Designing a minibinder against a bacterial BON domain-containing protein

The site on this bacterial BON domain-containing protein poses a mixed chemical problem. Its strands, loops and helical surface place hydrophobic side chains among acidic and basic ones, and a binder must cover them while compensating polar groups for the water they lose. All structures and outcomes here are computed, not measured.

Target sequence: MSQKDDDRAIAKTARGAMARSSLDISELNIVCVGGFIDLQGKVRAPRGGAGTVSVKREFEQIKVLVRSVRGVKDVRGDRVILIEAS

Starting minibinder, 63 residues: SAGRQVTITERELREWMPLAREYIALLRTDPAGAERLARRHRRNPNLVAALINSGAAQMEREQ

This is the structural model for those sequences.
């Protein structure tokens, strides 16, 4: 079993975990190499204007969830652009 | 030393997207021009961080 297969499985699981978030992650990309996850792109407030969600706080929770995925060694998301409703 | 977390509004994103595209294009052919573009906006640190983060992400994807 190769590290590429492991990384692919890790990224798939992480994407599933992130999909449970209320945030709009349609422009968020996941790169996993050697168990290290780099989140890239953009994350937005929930579609439909639910209004009170702190994108920053919710994104920190996403990173926590991804860090708990089996095989993840570390998560960085500091280059993701967070987009608040207003 | 990597880019920093950027939080902006939808309005700011819409206004800044053309600049980010220009910055990325300049990184390949005119890095000094990319730096001049970023310096032109130095009074808007969120914009500068967004440009740098976009450029760094693009360079990593190209490797």
């Amino acid at each position: 079993m190769s590290q590429k297969d492991d990384d692919r499985a890790i990224a798939k699981t992480a994407r599933g975990a992130m999909a449970r978030s209320s945030l709009d992650i349609s422009e968020l990309n996941i790169v996993c190499v050697g168990g290290f996850i780099d989140l890239q792109g953009k994350v937005r407030a929930p579609r439909g204007g639910a209004g009170t969600v702190s994108v920053k706080r919710e994104f920190e929770q996403i990173k926590v969830l991804v860090r708990s995925v089996r095989g993840v060694k570390d998560v960085r998301g500091d280059r993701v652009i967070l987009i608040e409703a207003s | 030393s990597a880019g920093r977390q950027v939080t902006i509004t939808e309005r700011e994103l819409r206004e800044w997207m053309p600049l980010a595209r220009e910055y990325i294009a300049l990184l390949r052919t005119d890095p000094a021009g990319a730096e001049r573009l970023a310096r032109r906006h130095r009074r808007n640190p969120n914009l500068v961080a967004a440009l740098i983060n976009s450029g760094a992400a693009q360079m990593e994807r190209e490797q």

Every mutation is in the binder, and each mutant is compared with its parent, the best design up to that point.

Problem. Loop residue Gln5 rests against target Asp78 and Leu82 and hydrogen-bonds to the target's Val80 backbone. Ala50, in helix 3, only grazes target Ile81. What does Gln5Met + Ala50Ile do?

Solution. The predicted gain is large, and this mutant becomes the parent. Met5 packs against target Phe59 and Leu82 and forms a backbone hydrogen bond with Asp78, while Ile50 settles onto target Ile81. Binder Asn53 and Glu60 gain hydrogen bonds to the target's Arg79 backbone and Gln40, respectively. Better hydrophobic burial is a likely cause, though this mutant cannot apportion the credit.

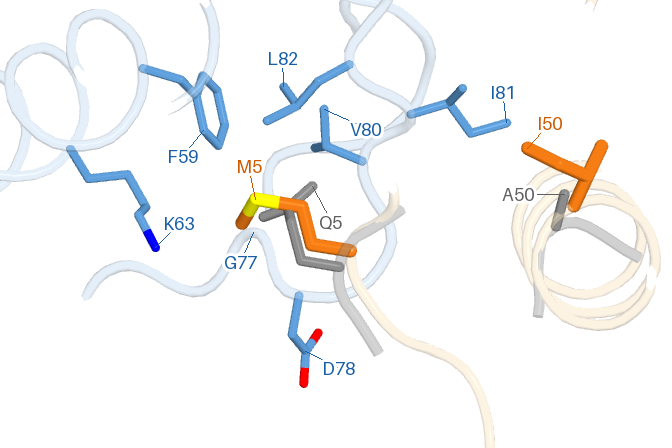
Gln5Met + Ala50Ile near target Phe59, Ile81 and Leu82, with old side chains gray, new ones orange and target residues blue. Only one of the repeated predictions is pictured each time, with dashes for its possible hydrogen bonds; the discussion ignores those that don't recur across predictions.

Problem. Ile8, in the binder's strand, touches target Ile81 and shares backbone hydrogen bonds with Leu82 and Glu84. Binder Glu60, in helix 3, hydrogen-bonds to target Gln40 near the like-charged Asp38. How does Ile8Tyr + Glu60Pro fare?

Solution. The modelled interface deteriorates. Tyr8 keeps the old contacts, but Pro60 has no lasting partner and the binder shifts. Binder Met5 and Val6 lose backbone bonds, although binder Met59 and Arg61 find new partners. A bulky ring or a helix-disrupting proline could be responsible.

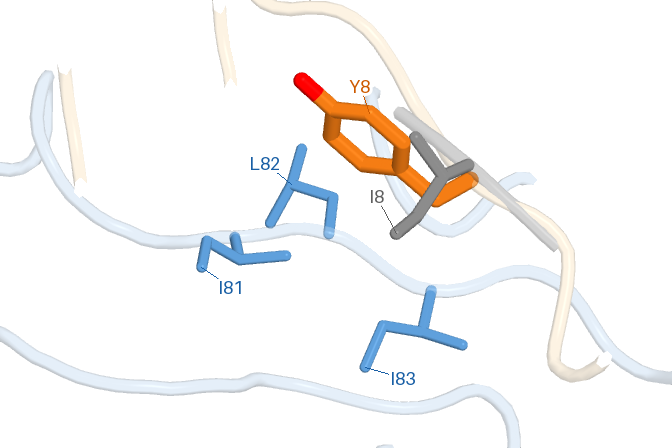
Ile8Tyr beside target Ile81, Leu82 and Ile83.

Problem. Ile8 lies against target Ile81 within the strand pairing, while Arg61 in helix 3 just brushes target Asn29. What follows from Ile8Asn + Arg61Val?

Solution. A large predicted loss follows, and the binder can no longer be placed reliably. Putting a polar amide at a hydrophobic strand position is a plausible cause, but Val61 may contribute.

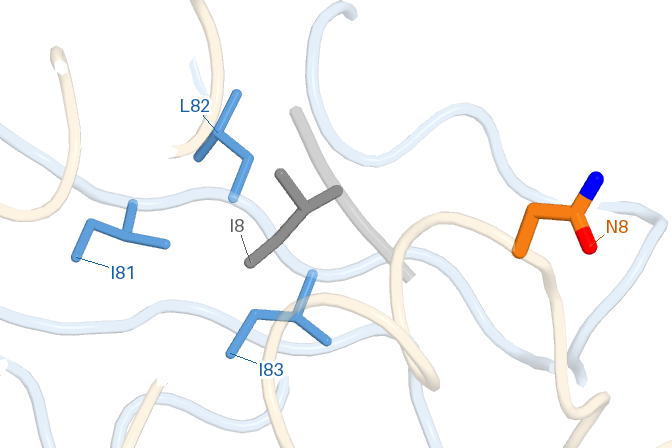
Ile8Asn laid onto the parent's pose, with target Ile81, Leu82 and Ile83.

Problem. In helix 3, Ile50 and Asn53 both contact target Ile81, and Asn53 also lies against target Arg79 and hydrogen-bonds to its backbone. What is the effect of Ile50Ala + Asn53Gln?

Solution. The modelled interface deteriorates sharply, leaving no dependable bound arrangement. Alanine probably uncovers target Ile81, and the longer glutamine may misplace its amide.

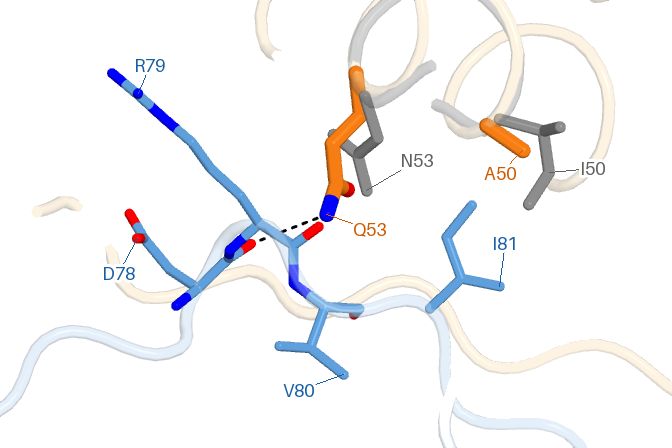
Ile50Ala + Asn53Gln with target Arg79, Val80 and Ile81.

Problem. Loop residue Arg4 skims target Asp78 and Arg79. Met5 contacts target Phe59 and Leu82 and bonds to the Asp78 backbone. How does Arg4Lys + Met5Glu compare?

Solution. It brings a predicted loss. Lys4 hardly engages. Glu5 still reaches target Phe59 and Leu82 and forms a salt bridge with Lys63, but sits near the target's Glu60. Repulsion there may offset the bridge, and binder Val6, Asn53 and Ala56 also lose contacts.

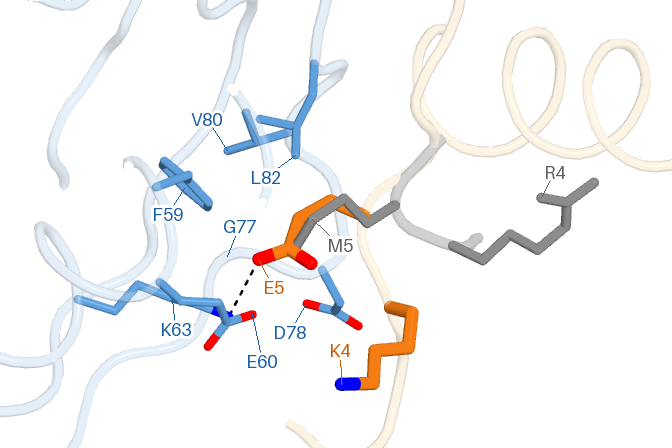
Arg4Lys + Met5Glu with target Phe59, Glu60, Lys63 and Asp78.

Problem. Strand residue Thr7 sits against target Leu82 and Glu84. What happens with Thr7Ile?

Solution. The prediction is essentially unchanged, so the parent keeps threonine. Ile7 retains both contacts, and it and binder Met5 now reach target Lys56. Extra contact with a flexible lysine may be worth little.

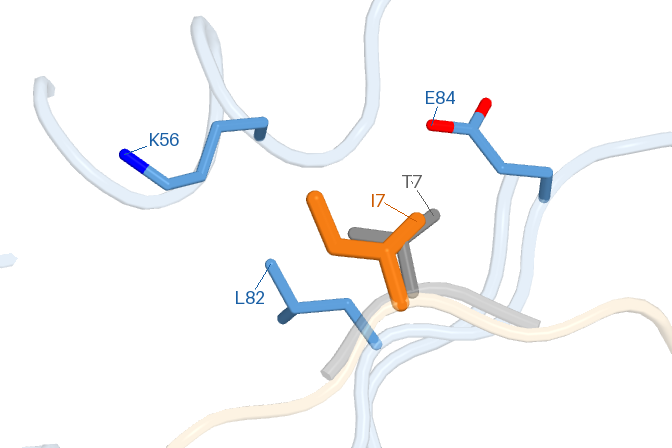
Thr7Ile with target Lys56, Leu82 and Glu84.

Problem. Met5 leans on target Phe59 and Leu82, with a backbone bond to Asp78. What does the reversion Met5Gln do?

Solution. The modelled interface holds about level, and Met5 stays. Gln5 keeps those contacts and adds hydrogen bonds to the backbone of target Gly77 and Val80, while other binder contacts come and go. Since this mutant differs from the start only by Ala50Ile, that mutation appears to explain most of the earlier gain.

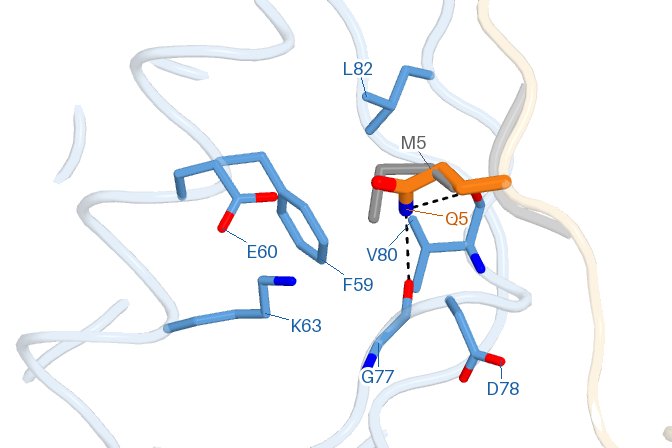
Met5Gln with target Phe59, Gly77, Asp78, Val80 and Leu82.

Problem. In helix 1, Glu10 forms a salt bridge with target Arg44 and touches Ile83, while Met17 grazes target Lys42. How does Glu10Asp + Met17Gln fare?

Solution. The result is a predicted loss. Asp10 keeps both interactions and Gln17 has no steady partner, so the contacts explain little. The shorter acid might form a poorer bridge, or either mutation might unsettle the helix.

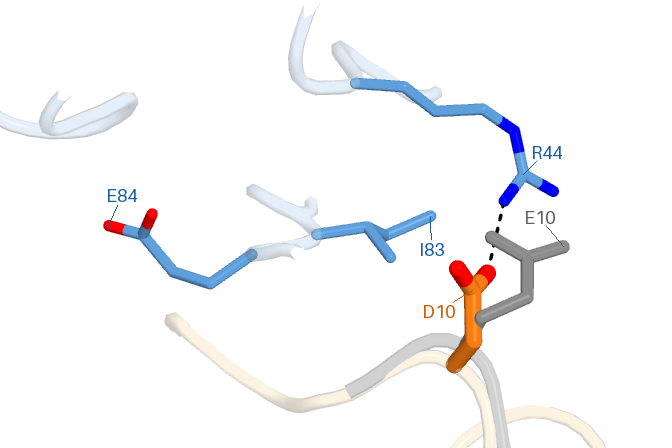
Glu10Asp with target Arg44, Ile83 and Glu84.

Problem. Glu10 engages target Arg44 and Ile83, and Ile50 covers target Ile81. What comes of Glu10Trp + Ile50Leu?

Solution. The modelled interface deteriorates. Leu50 still meets target Ile81, but Trp10 makes only glancing contacts. The missing salt bridge is a likely cause, although leucine's different shape may also matter.

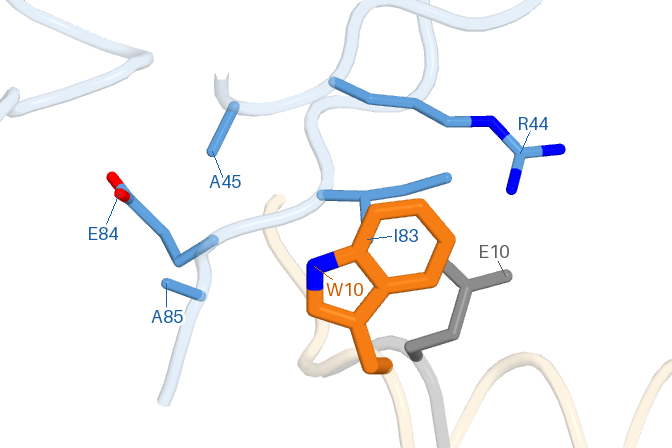
Glu10Trp with target Arg44, Ile83, Glu84 and Ala85.

Problem. Glu10 pairs with target Arg44, and binder Glu60 hydrogen-bonds to target Gln40 near Asp38. What does Glu10Phe + Glu60Lys do?

Solution. The predicted loss is large, with no trustworthy placement from which to read contacts. Phenylalanine cannot form a salt bridge, but its effect cannot be separated from the charge reversal at binder position 60.

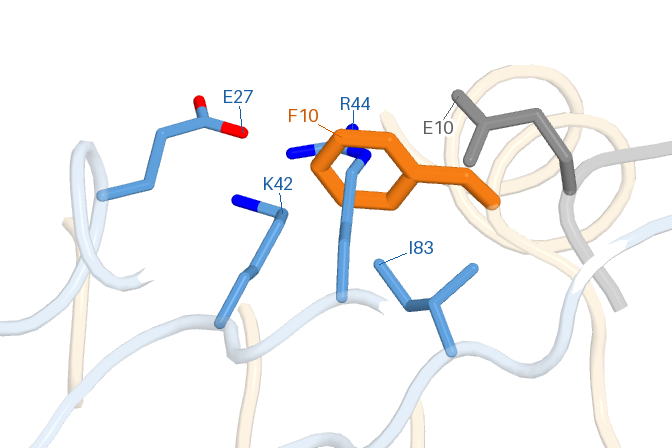
Glu10Phe laid onto the parent's pose, with target Lys42, Arg44 and Ile83.

Problem. Arg4 lightly touches target Asp78 and Arg79, while binder Glu60 bonds to target Gln40 beside the acidic Asp38. How does Arg4Asn + Glu60Lys compare?

Solution. This pair gives a predicted loss. Asn4 gains a backbone bond with target Asp78, and Lys60 exchanges the hydrogen bond for a salt bridge with target Asp38. Both new contacts look favorable, so they leave the outcome unexplained.

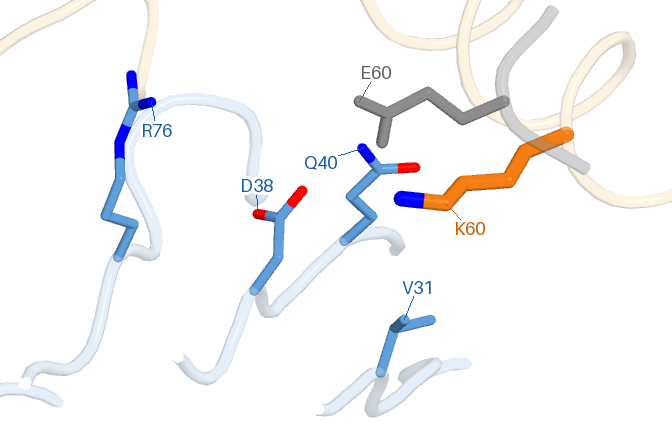
Binder Glu60Lys with target Asp38, Gln40 and Arg76.

Problem. Glu10 bridges to target Arg44 and rests on Ile83. What happens with Glu10Ile alone?

Solution. The modelled interface deteriorates greatly. Ile10 touches target Ala85 and makes a backbone bond with Glu84, but both former interactions disappear. This single mutation shows that glutamate matters to the prediction, probably through its charge and reach together.

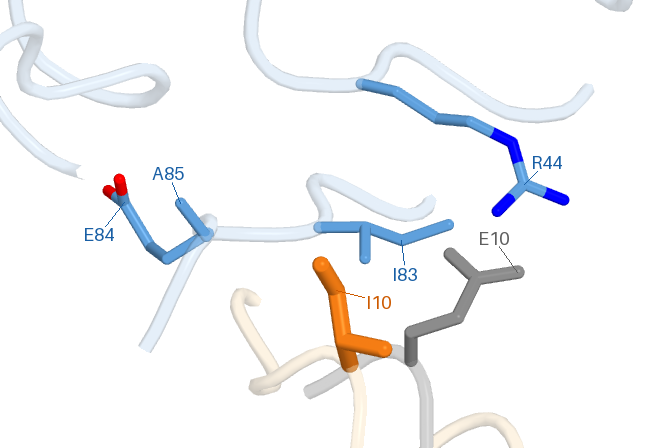
Glu10Ile with target Arg44, Ile83, Glu84 and Ala85.

Problem. Ser1, at the binder's amino terminus, scarcely reaches target Arg79. What is the effect of Ser1Pro?

Solution. The prediction hardly moves, and the parent stays. Pro1 has no persistent target contact, suggesting that this end residue contributes little.

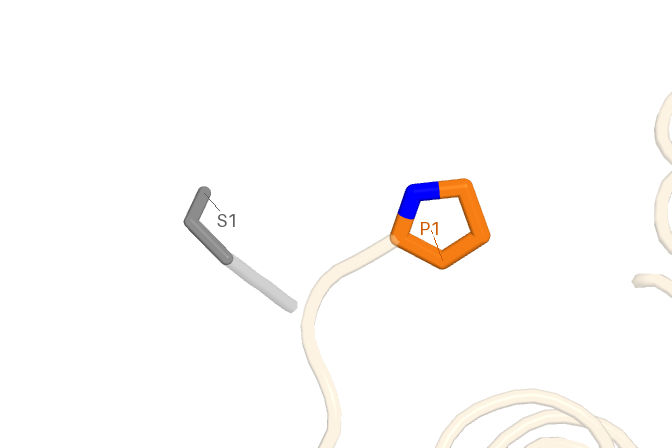
Ser1Pro with the parent laid onto the new pose and no target residue near enough to draw.

Problem. Leu13 in helix 1 lies against target Lys42 and Ile83, and Ala57 in helix 3 brushes target Gln40. How does Leu13His + Ala57Asn fare?

Solution. The modelled interface improves, and both mutations enter the parent. His13 preserves the packing and adds a hydrogen bond to target Lys42. Asn57 bonds to the target's Arg79 backbone, and binder Glu10 gains a backbone bond with target Glu84. Adding polar partners without sacrificing packing probably helps, though neither mutation is tested alone.

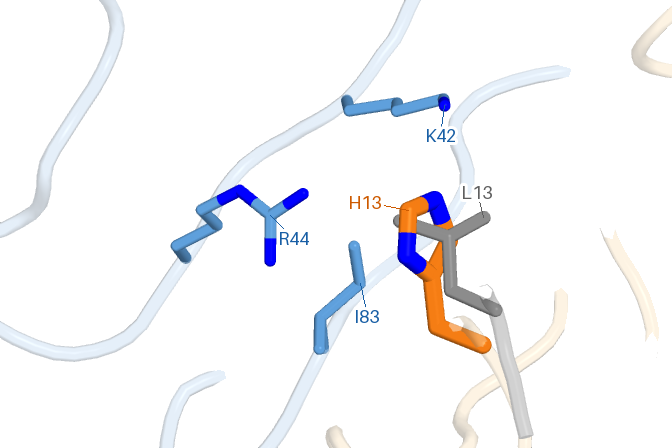
Leu13His with target Lys42, Arg44 and Ile83.

Problem. Met5 contacts target Phe59, Leu82 and the Asp78 backbone, while Asn57 bonds to the target's Arg79 backbone. What follows from Met5Asp + Asn57Trp?

Solution. There is a large predicted loss. Asp5 leaves the hydrophobic patch and bridges to target Lys63, close to the target's acidic Glu60. Trp57 lies on target Gln40 and Gly41 without the hydrogen bond, and binder Asn53 loses touch with target Ile81. Lost packing, repulsion and the missing bond could all contribute.

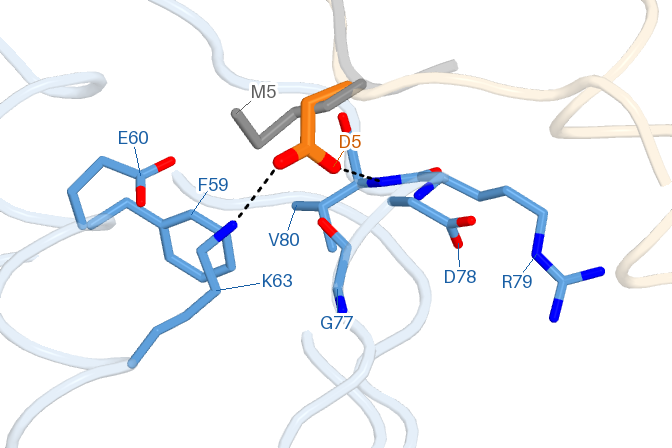
Met5Asp with target Phe59, Glu60, Lys63 and Asp78.

Problem. Asn53 packs against target Arg79 and Ile81 and bonds to the Arg79 backbone. In this parent, binder Glu60 only skims target Gln40 and Arg79. What does Asn53His + Glu60Leu do?

Solution. The modelled interface deteriorates. His53 retains the packing without the hydrogen bond, and Leu60 rests on target Gln40. Binder Arg4 loses a backbone bond to target Asp78, and binder Val6 parts from target Ile81. The ring may fit less well than the small amide, though Leu60 could share the blame.

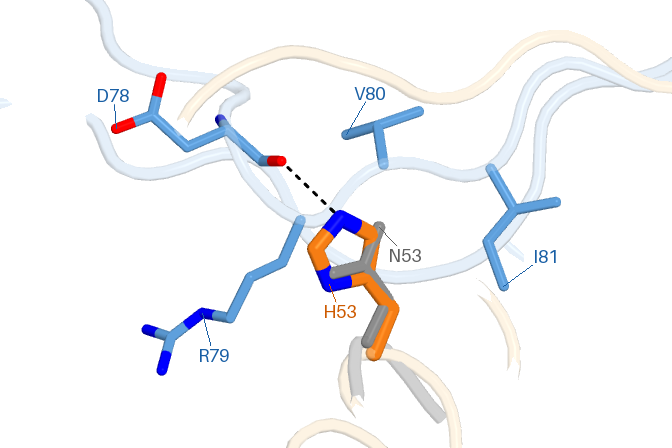
Asn53His with target Arg79, Val80 and Ile81.

Problem. Ile50 sits against target Ile81. How does Ile50Phe compare?

Solution. It yields a predicted gain and becomes the parent. Phe50 has the same partner, so no new contact accounts for the change. Its broader ring plausibly buries target Ile81 more completely.

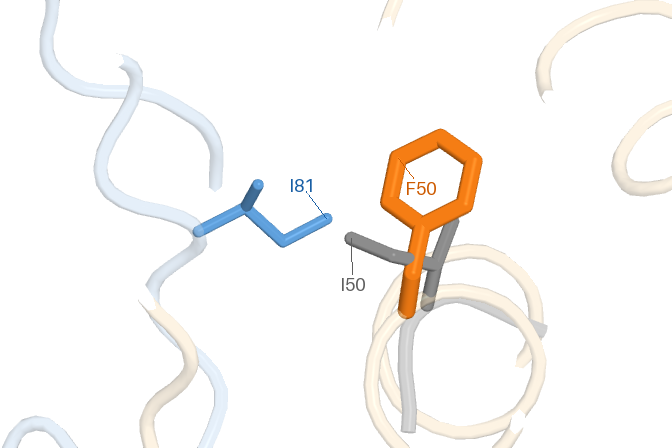
Ile50Phe beside target Ile81.

Problem. Ser54 in helix 3 grazes target Ile81, while Asn57 touches target Gln40 and bonds to the Arg79 backbone. What comes of Ser54Phe + Asn57Leu?

Solution. The modelled interface deteriorates severely. Leu57 contacts target Gln40 and Gly41, but its side chain cannot hydrogen-bond. Phe54 meets target Lys42, against which binder His13 no longer packs, and binder Glu60 loses its packing with target Gln40. Crowding by the ring and loss of the amide are both plausible causes.

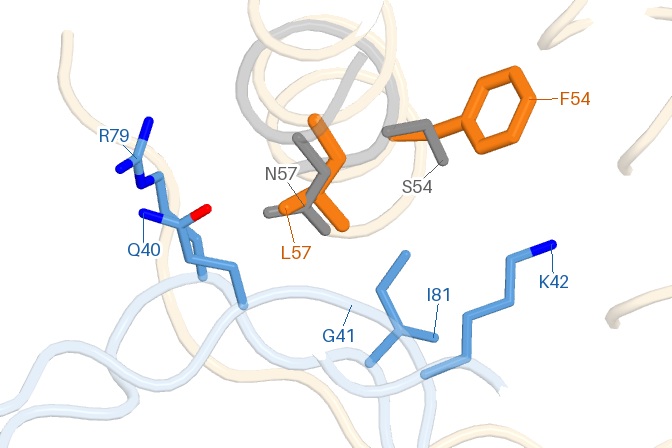
Ser54Phe + Asn57Leu with target Gln40, Gly41, Lys42, Arg79 and Ile81.

The best design overall carries Gln5Met + Leu13His + Ala50Phe + Ala57Asn. It shows a large predicted gain over the start, and its interface is modelled with confidence.

Final sequence: SAGRMVTITEREHREWMPLAREYIALLRTDPAGAERLARRHRRNPNLVAFLINSGANQMEREQ

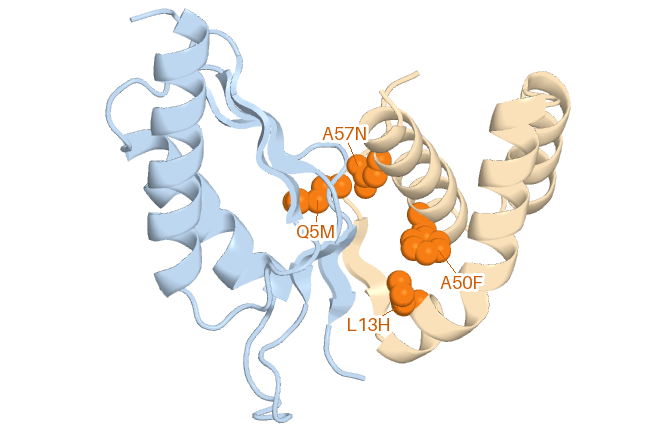
The final complex, with the target pale blue, the binder pale orange and side chains that differ from the start as orange spheres.

The predictions favor a binder whose backbone, from positions 4 to 10, hydrogen-bonds along target Asp78, Val80, Leu82 and Glu84. Beside this pairing, target Ile81 wants hydrophobic cover from binder Val6, Ile8 and a large side chain at position 50, where phenylalanine does best among those tried. Binder position 10 favors glutamate facing target Arg44. Around this core, the favored design uses residues that combine packing with polarity: His13 at target Lys42, and the compact amides Asn53 and Asn57 at target Arg79, although their support comes from paired mutations.

Binder position 5 accepts methionine or glutamine, and positions 1 and 7 tolerate the substitutions tried. The clearest things to avoid are alanine at binder position 50 and a hydrophobic replacement for Glu10. With less certainty, the predictions also disfavor acids at position 5, tyrosine or asparagine at 8, bulky hydrophobic residues at 54 and 57, and replacing the binder's Glu60, even when that creates a new salt bridge.